The target was a STAS/SEC14 domain-containing protein from Gammaproteobacteria.

Target sequence: MPFEYSIRYEEPLIRVKVTGSPDYLSTDRLWRDIVAACQKHDCLTVLGESNTEKWTHEDAYDHAPIFEAAGMSSRYRVAWVEANATARETIKLAETVVNNRDVVTGRIFSSLAEAKRWLAEESA

Starting minibinder sequence: SNSNLGGGMAAFFLAQQIARILMRAAERASDPEFLRASYDRILELMRRQGFDSESFTYEDFLELVRKVEELQRANQ

Folding the sequences together gives this model.
């Protein structure tokens, strides 16, 4: 399944919708485009949506170079909604491994309403 | 605090990478060499992205694999 995405400014958020299976190059392109849209609209809040139909055999890849190249920083806040329940719950389990940090600028949510609320609480 | 490689976004995407590894490990949970390799890969990804990997034990990993097996069974 080809990786496709759309990025739109829907005041006060950058809305991102993704489908398909990304690889390193497509993920790199996605985040460069997200940051470009954020800069164009002077917006640091991003709401992403995905529905991962099936986990593929593609290898996990390191996102750190992608974020550095795109210019991501702790000033960005990202909320993500994953519609696939197994994928969403597995990500929540994985977050217990990494979410013992004090700084939280990206989170996964079960609904758009919760995601929008969280983004609004600290966008000022 | 994180290494600040894209702020807190590193944590979110690391969790996705770990989730992919956990789901594959749950599919092959009867293969001890695959389980060990999966755990080692999680540690390497955490280390590369500046996260503390030393508090995440193999026993912790196996418990997560068991939980993912339950999630996959529930969605059959």
């Amino acid at each position: 399944m080809p990786f496709e995405y759309s990025i739109r400014y829907e005041e006060p958020l950058i809305r991102v919708k993704v489908t398909g299976s990304p690889d390193y190059l497509s993920t790199d392109r996605l985040w460069r485009d997200i940051v470009a849209a954020c800069q164009k609209h002077d917006c640091l809040t991003v709401l992403g949506e995905s529905n991962t139909e099936k986990w593929t055999h593609e290898d996990a890849y390191d996102h750190a170079p992608i974020f550095e190249a795109a210019g991501m920083s702790s000033r960005y806040r990202v909320a993500w909604v994953e519609a696939n329940a197994t994928a969403r719950e597995t990500i929540k389990l994985a977050e217990t491994v990494v979410n013992n940090r004090d700084v939280v600028t990206g989170r996964i949510f079960s609904s758009l309403a919760e995601a929008k609320r969280w983004l609004a609480e600290e966008s000022a | 605090s994180n290494s600040n490689l894209g702020g807190g976004m590193a944590a979110f995407f690391l969790a996705q990478q770990i989730a992919r590894i956990l789901m594959r490990a749950a599919e092959r949970a009867s293969d001890p060499e695959f389980l060990r390799a999966s755990y080692d890969r999680i540690l390497e990804l955490m280390r590369r992205q500046g996260f503390d990997s030393e508090s995440f034990t193999y026993e912790d990993f196996l418990e997560l694999v068991r939980k993912v097996e339950e999630l996959q069974r529930a969605n059959q």

All structures described here, like every gain, loss or lack of effect, were computed rather than measured.

## Design 1: Q16F+R41L

In the starting binder, Q16 on helix 1 touched target I91, and R41 on helix 2 hydrogen-bonded to the backbone of target A60. Q16F+R41L was predicted to strengthen binding and became the current lead. F16 reached target W80 as well as I91, while L41 rested against A60. Added nonpolar contact probably helped, although neither mutation was tested alone.

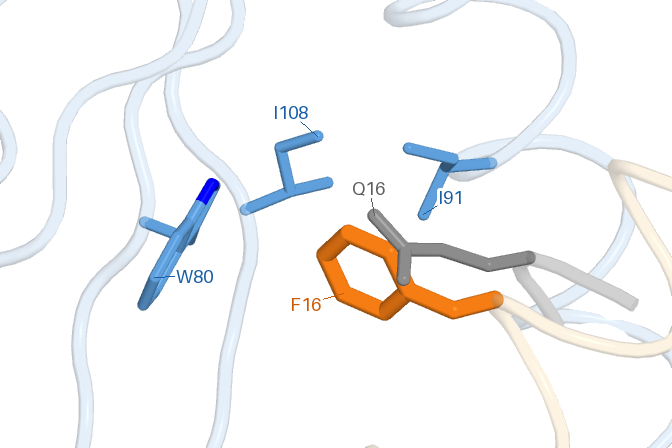
Q16F near target W80, I91 and I108, with the old side chain gray, the new one orange and target residues blue. These views use one predicted model apiece and draw its polar contacts as dashes; the text goes by what most predictions agree on, which may be fewer bonds.

## Design 2: L64M+L71M

On helix 3, L64 had touched target L93, and L71 target E89. Exchanging both for methionine left predicted binding essentially unchanged, and the current lead was kept. M64 shifted to target V97 and M71 stayed against E89, suggesting an even trade of nonpolar contacts.

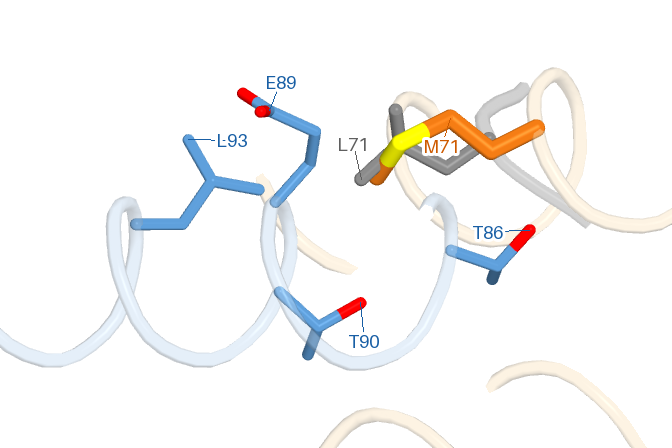
L71M beside target T86, E89, T90 and L93.

## Design 3: A19L+R24F

On helix 1, A19 lay against target T90 and I91, while R24 grazed target D59. The pair of mutations was computed to be unfavorable. L19 added target W55 and A87, and F24 met target W55, T56 and H57. Despite these extra contacts, leucine may have crowded a site suited to alanine.

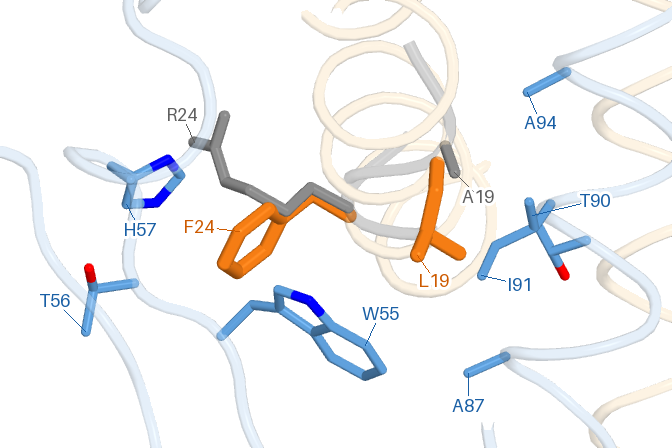
A19L+R24F among target W55, T56, H57, A87, T90 and I91.

## Design 4: R20E+M23E

Binder R20 leaned on target W55, and M23 on target W55, A87 and T90. Two glutamates here were predicted to destabilize the complex severely. E20 kept W55, but E23 retained only T90. Likely costs were lost nonpolar contact and negative charge placed near the target's acidic E58 and D59.

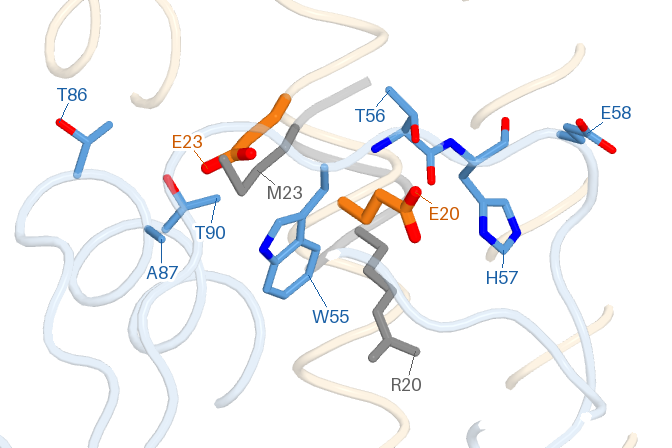
R20E+M23E with target W55, E58, A87 and T90.

## Design 5: F13W+K67E

Binder F13 nestled among target W31, F67 and M72, while K67 lay along target L93. Predicted binding was weaker with F13W+K67E. W13 exchanged M72 for target H63, and E67 still touched L93. The larger ring may have fitted poorly, though the charge reversal could also have contributed.

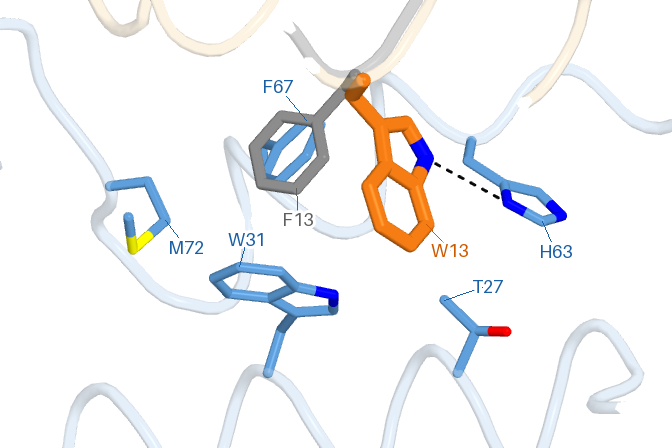
F13W beside target W31, H63, F67 and M72.

## Design 6: L45H+L71S

The binder's L45 and L71 contacted target D62 and E89, respectively. Their polar replacements were computed to be neutral and were not retained. H45 stayed against D62, and S71 formed hydrogen bonds with target T86 and E89. Loss of the bond between binder Q49 and D62 may have offset any gain.

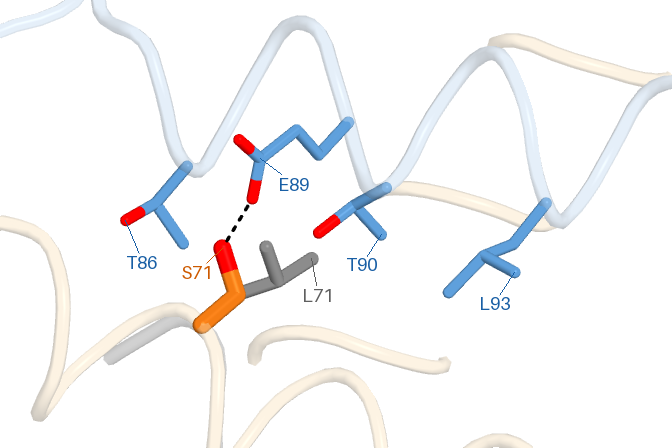
L71S near target T86, E89, T90 and L93.

## Design 7: L71I+Q72R

Binder L71 touched target E89, while its neighbor Q72 only brushed target T86. L71I+Q72R was level with the current lead by the score and was set aside. I71 spread across target T86, E89 and L93, but R72 remained peripheral. Extra contact here apparently mattered little.

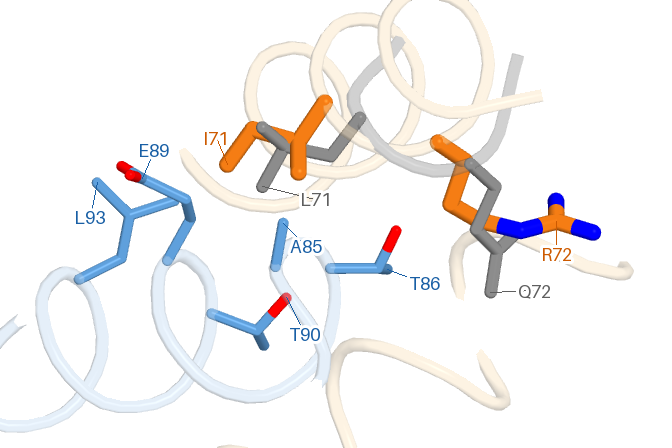
L71I+Q72R alongside target A85, T86, E89 and L93.

## Design 8: F12N+A15W

Binder F12 covered target strand residues V78, W80, G106 and R107, and A15 faced target A94 and E95. Mutating both was predicted to weaken binding. N12 held only R107, while W15 reached target E95, V98, V104 and T105. Binder M9 lost its backbone hydrogen bond to T105. The tryptophan seemingly could not compensate for the missing phenyl ring.

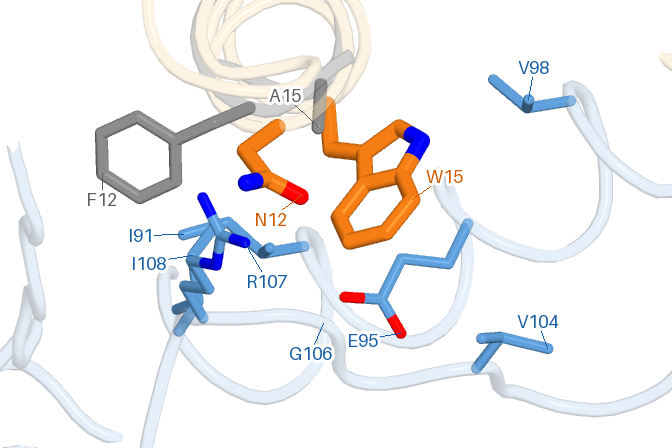
F12N+A15W with target E95, V98, V104, G106 and R107.

## Design 9: F12Y+F16Q

This design added a hydroxyl to F12, on the target's strands, and reverted F16, which touched target W80 and I91. It was inferior by the score. Y12 contacted only target W80 and I108, and Q16 scarcely reached target W55 and I91. Both mutations plausibly loosened the aromatic packing around W80.

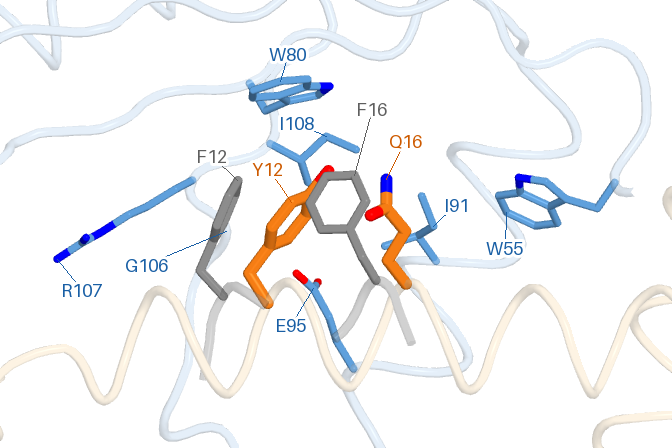
F12Y+F16Q near target W55, W80, I91 and I108.

## Design 10: G50A

G50, in a binder loop, had no persistent contact with the target. Alanine made no appreciable difference to predicted binding and was not adopted. It too stayed clear of the target, which probably explains the indifference.

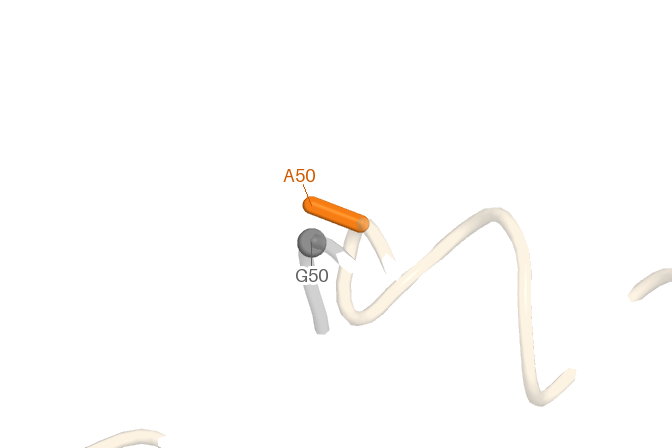
G50A, with no target residue close enough to be drawn.

## Design 11: F13W+F56L

Binder F13 contacted target W31, F67 and M72, and loop residue F56 touched target V97. F13W+F56L was predicted to destabilize the complex. W13 gained target H63 and W80 but again lost M72, while L56 kept V97. This second setback cast suspicion on tryptophan at position 13 without isolating it.

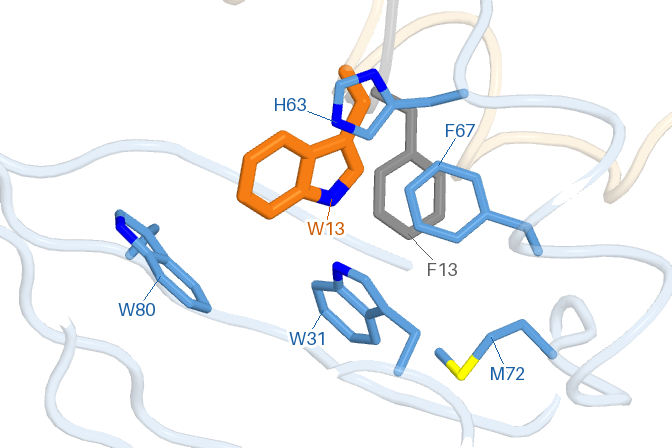
F13W among target W31, H63, F67, M72 and W80.

## Design 12: L5K+F56E

Binder L5 rested on target F67, E68 and M72, and F56 on target V97. Introducing charges at both was computed to have little effect, so the current lead stood. K5 made no lasting contact, whereas E56 remained against V97. Neither loop position appeared to require a hydrophobic side chain.

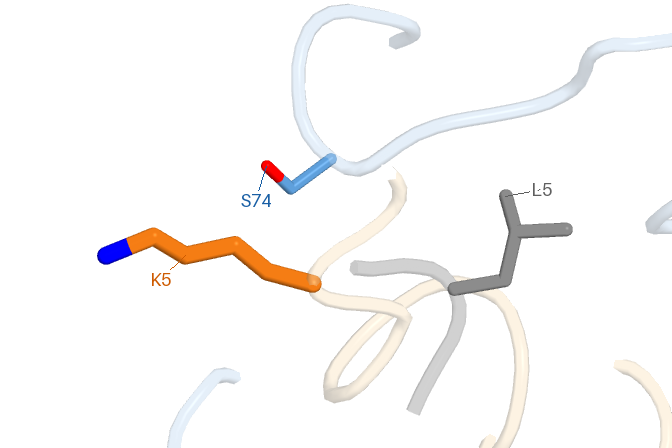
L5K near target S74, with the old binder laid onto the new pose.

## Design 13: Q49N+F56H

Binder Q49 hydrogen-bonded to target D62 and touched target A64, while F56 adjoined target V97. Predicted binding was stronger with Q49N+F56H, which became the current lead. N49 preserved the bond to D62, and H56 both touched V97 and hydrogen-bonded to its backbone. That added bond is a plausible cause, but the shorter amide may share the credit.

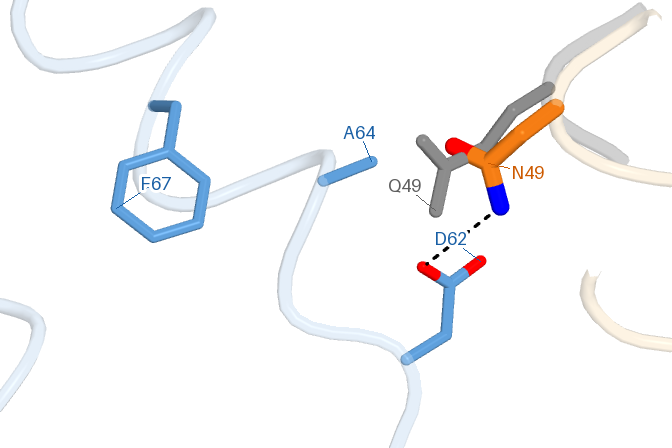
Q49N beside target D62, A64 and F67.

## Design 14: F12L+R48E

Binder F12 still covered target V78, W80, G106 and R107, and R48 just skimmed target D62. F12L+R48E was computed to be unfavorable. L12 lost W80, and E48 brought a negative charge close to D62. Reduced aromatic contact, repulsion or both could have been responsible.

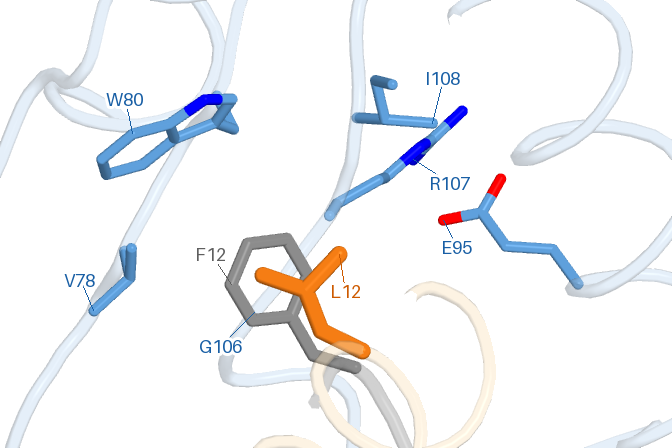
F12L against target V78, W80, G106 and R107.

## Design 15: K67F+Q72L

On helix 3, K67 contacted target L93, and Q72 hardly reached target T86. The hydrophobic replacements were inferior by the score. Binder F67 kept L93 and L72 settled onto T86, so the local contacts offered no explanation. Elsewhere, binder M9 and M23 lost target G106 and A87, respectively.

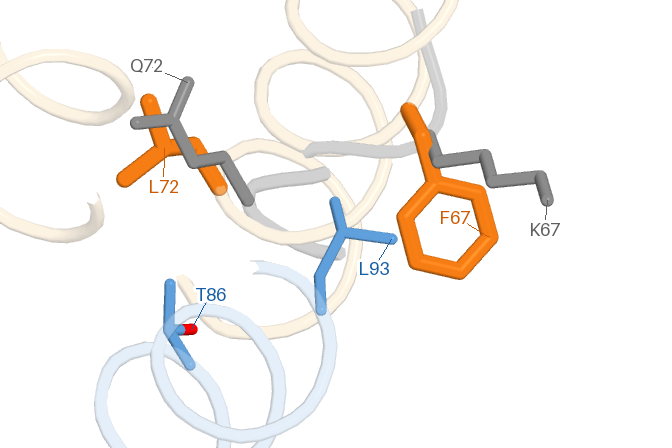
K67F+Q72L with target T86 and L93.

## Design 16: F12T

Here F12, with its contacts to target V78, W80, G106 and R107, was mutated alone. Threonine was predicted to weaken binding. T12 touched only target I108, and binder M9 lost its backbone hydrogen bond to target T105. The small side chain probably could not span the strand surface as phenylalanine had.

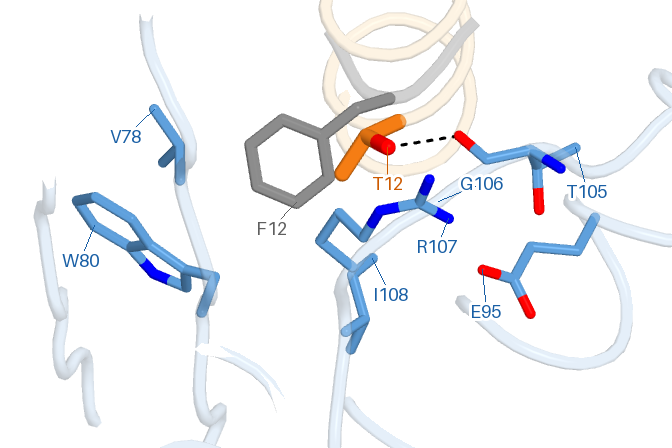
F12T near target V78, W80, T105, G106, R107 and I108.

## Design 17: S38K

S38, on helix 2, had no stable partner on the target. S38K was predicted to stabilize the complex and was carried into the current lead. K38 lay against target E58 and formed a salt bridge with it. Lysine's length and positive charge apparently let it engage an acidic loop beyond serine's reach.

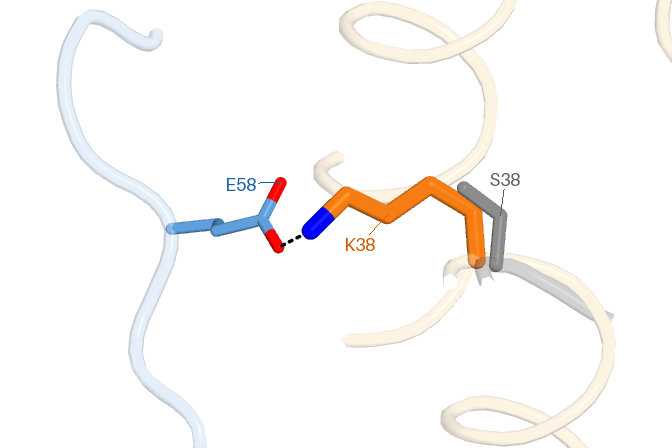
S38K and target E58.

## Design 18: A19L+F51L

Binder A19 sat among target W55, T90 and I91, and loop residue F51 touched target V98. With leucine at both, predicted binding was much weaker. Each kept its partners, but binder G7, M23 and L64 lost target D102, A87 and V97, respectively. Bulk at position 19 may have displaced the binder, consistent with design 3, although F51L could also have contributed.

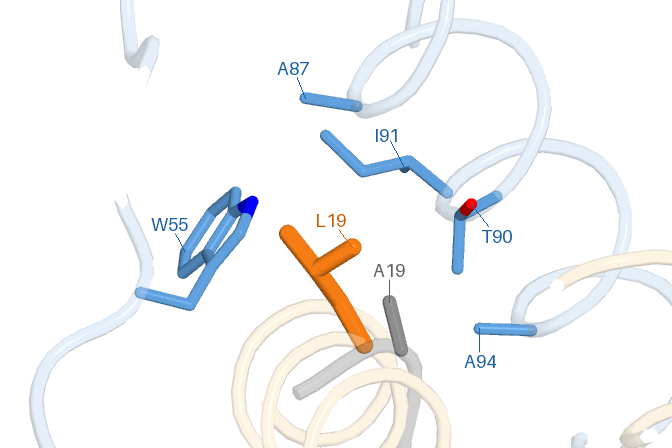
A19L among target W55, A87, T90, I91 and A94.

## Design 19: N4M+N75Y

Near the binder's ends, N4 brushed target M72, S73 and S74, while N75 touched target A85 and hydrogen-bonded to target T86. Replacing both was computed to be unfavorable. M4 made a backbone hydrogen bond with S74, but Y75 kept only A85. Losing the bond to T86, and that between binder G7 and target D102, may have outweighed the gain.

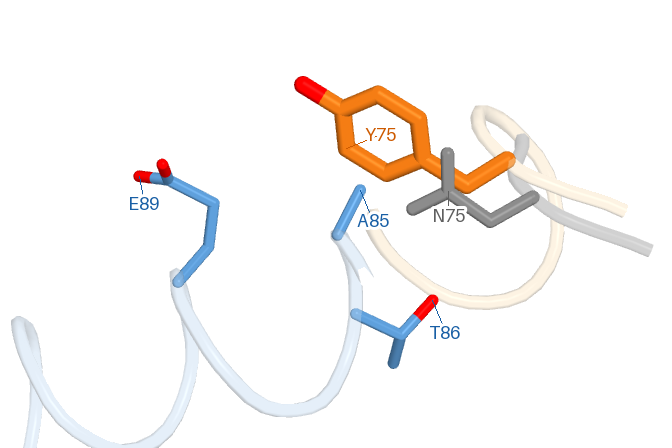
N75Y beside target A85, T86 and E89.

## The final design and the target's preferences

Design 17, carrying Q16F+S38K+R41L+Q49N+F56H, was the best overall and was far superior to the starting binder by the score.

Final sequence: SNSNLGGGMAAFFLAFQIARILMRAAERASDPEFLRAKYDLILELMRRNGFDSESHTYEDFLELVRKVEELQRANQ

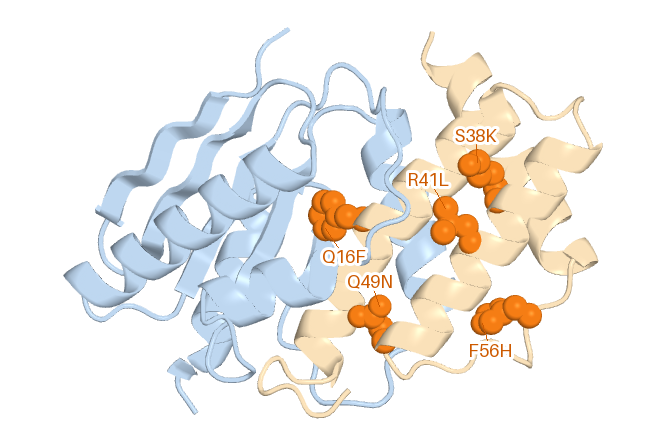
The final complex, with the target pale blue, the binder pale orange and side chains that differ from the start as orange spheres.

The predictions favored a closely fitted, largely nonpolar face on binder helix 1. This meant phenylalanines at 12 and 16 around target W80, another at 13 against target W31 and F67, methionines at 9 and 23, and a small residue at 19. Around that core they favored polar partners: lysine at 38 for target E58 and, in combination, asparagine at 49 for target D62 and histidine at 56 for the backbone of target V97. Binder positions 5, 50, 64 and 71 tolerated the substitutions tried.

The clearest change to avoid was replacing binder F12. Paired mutations also argued against enlarging A19 or F13, and against placing glutamate at 20, 23 or 48, near the target's acidic loop.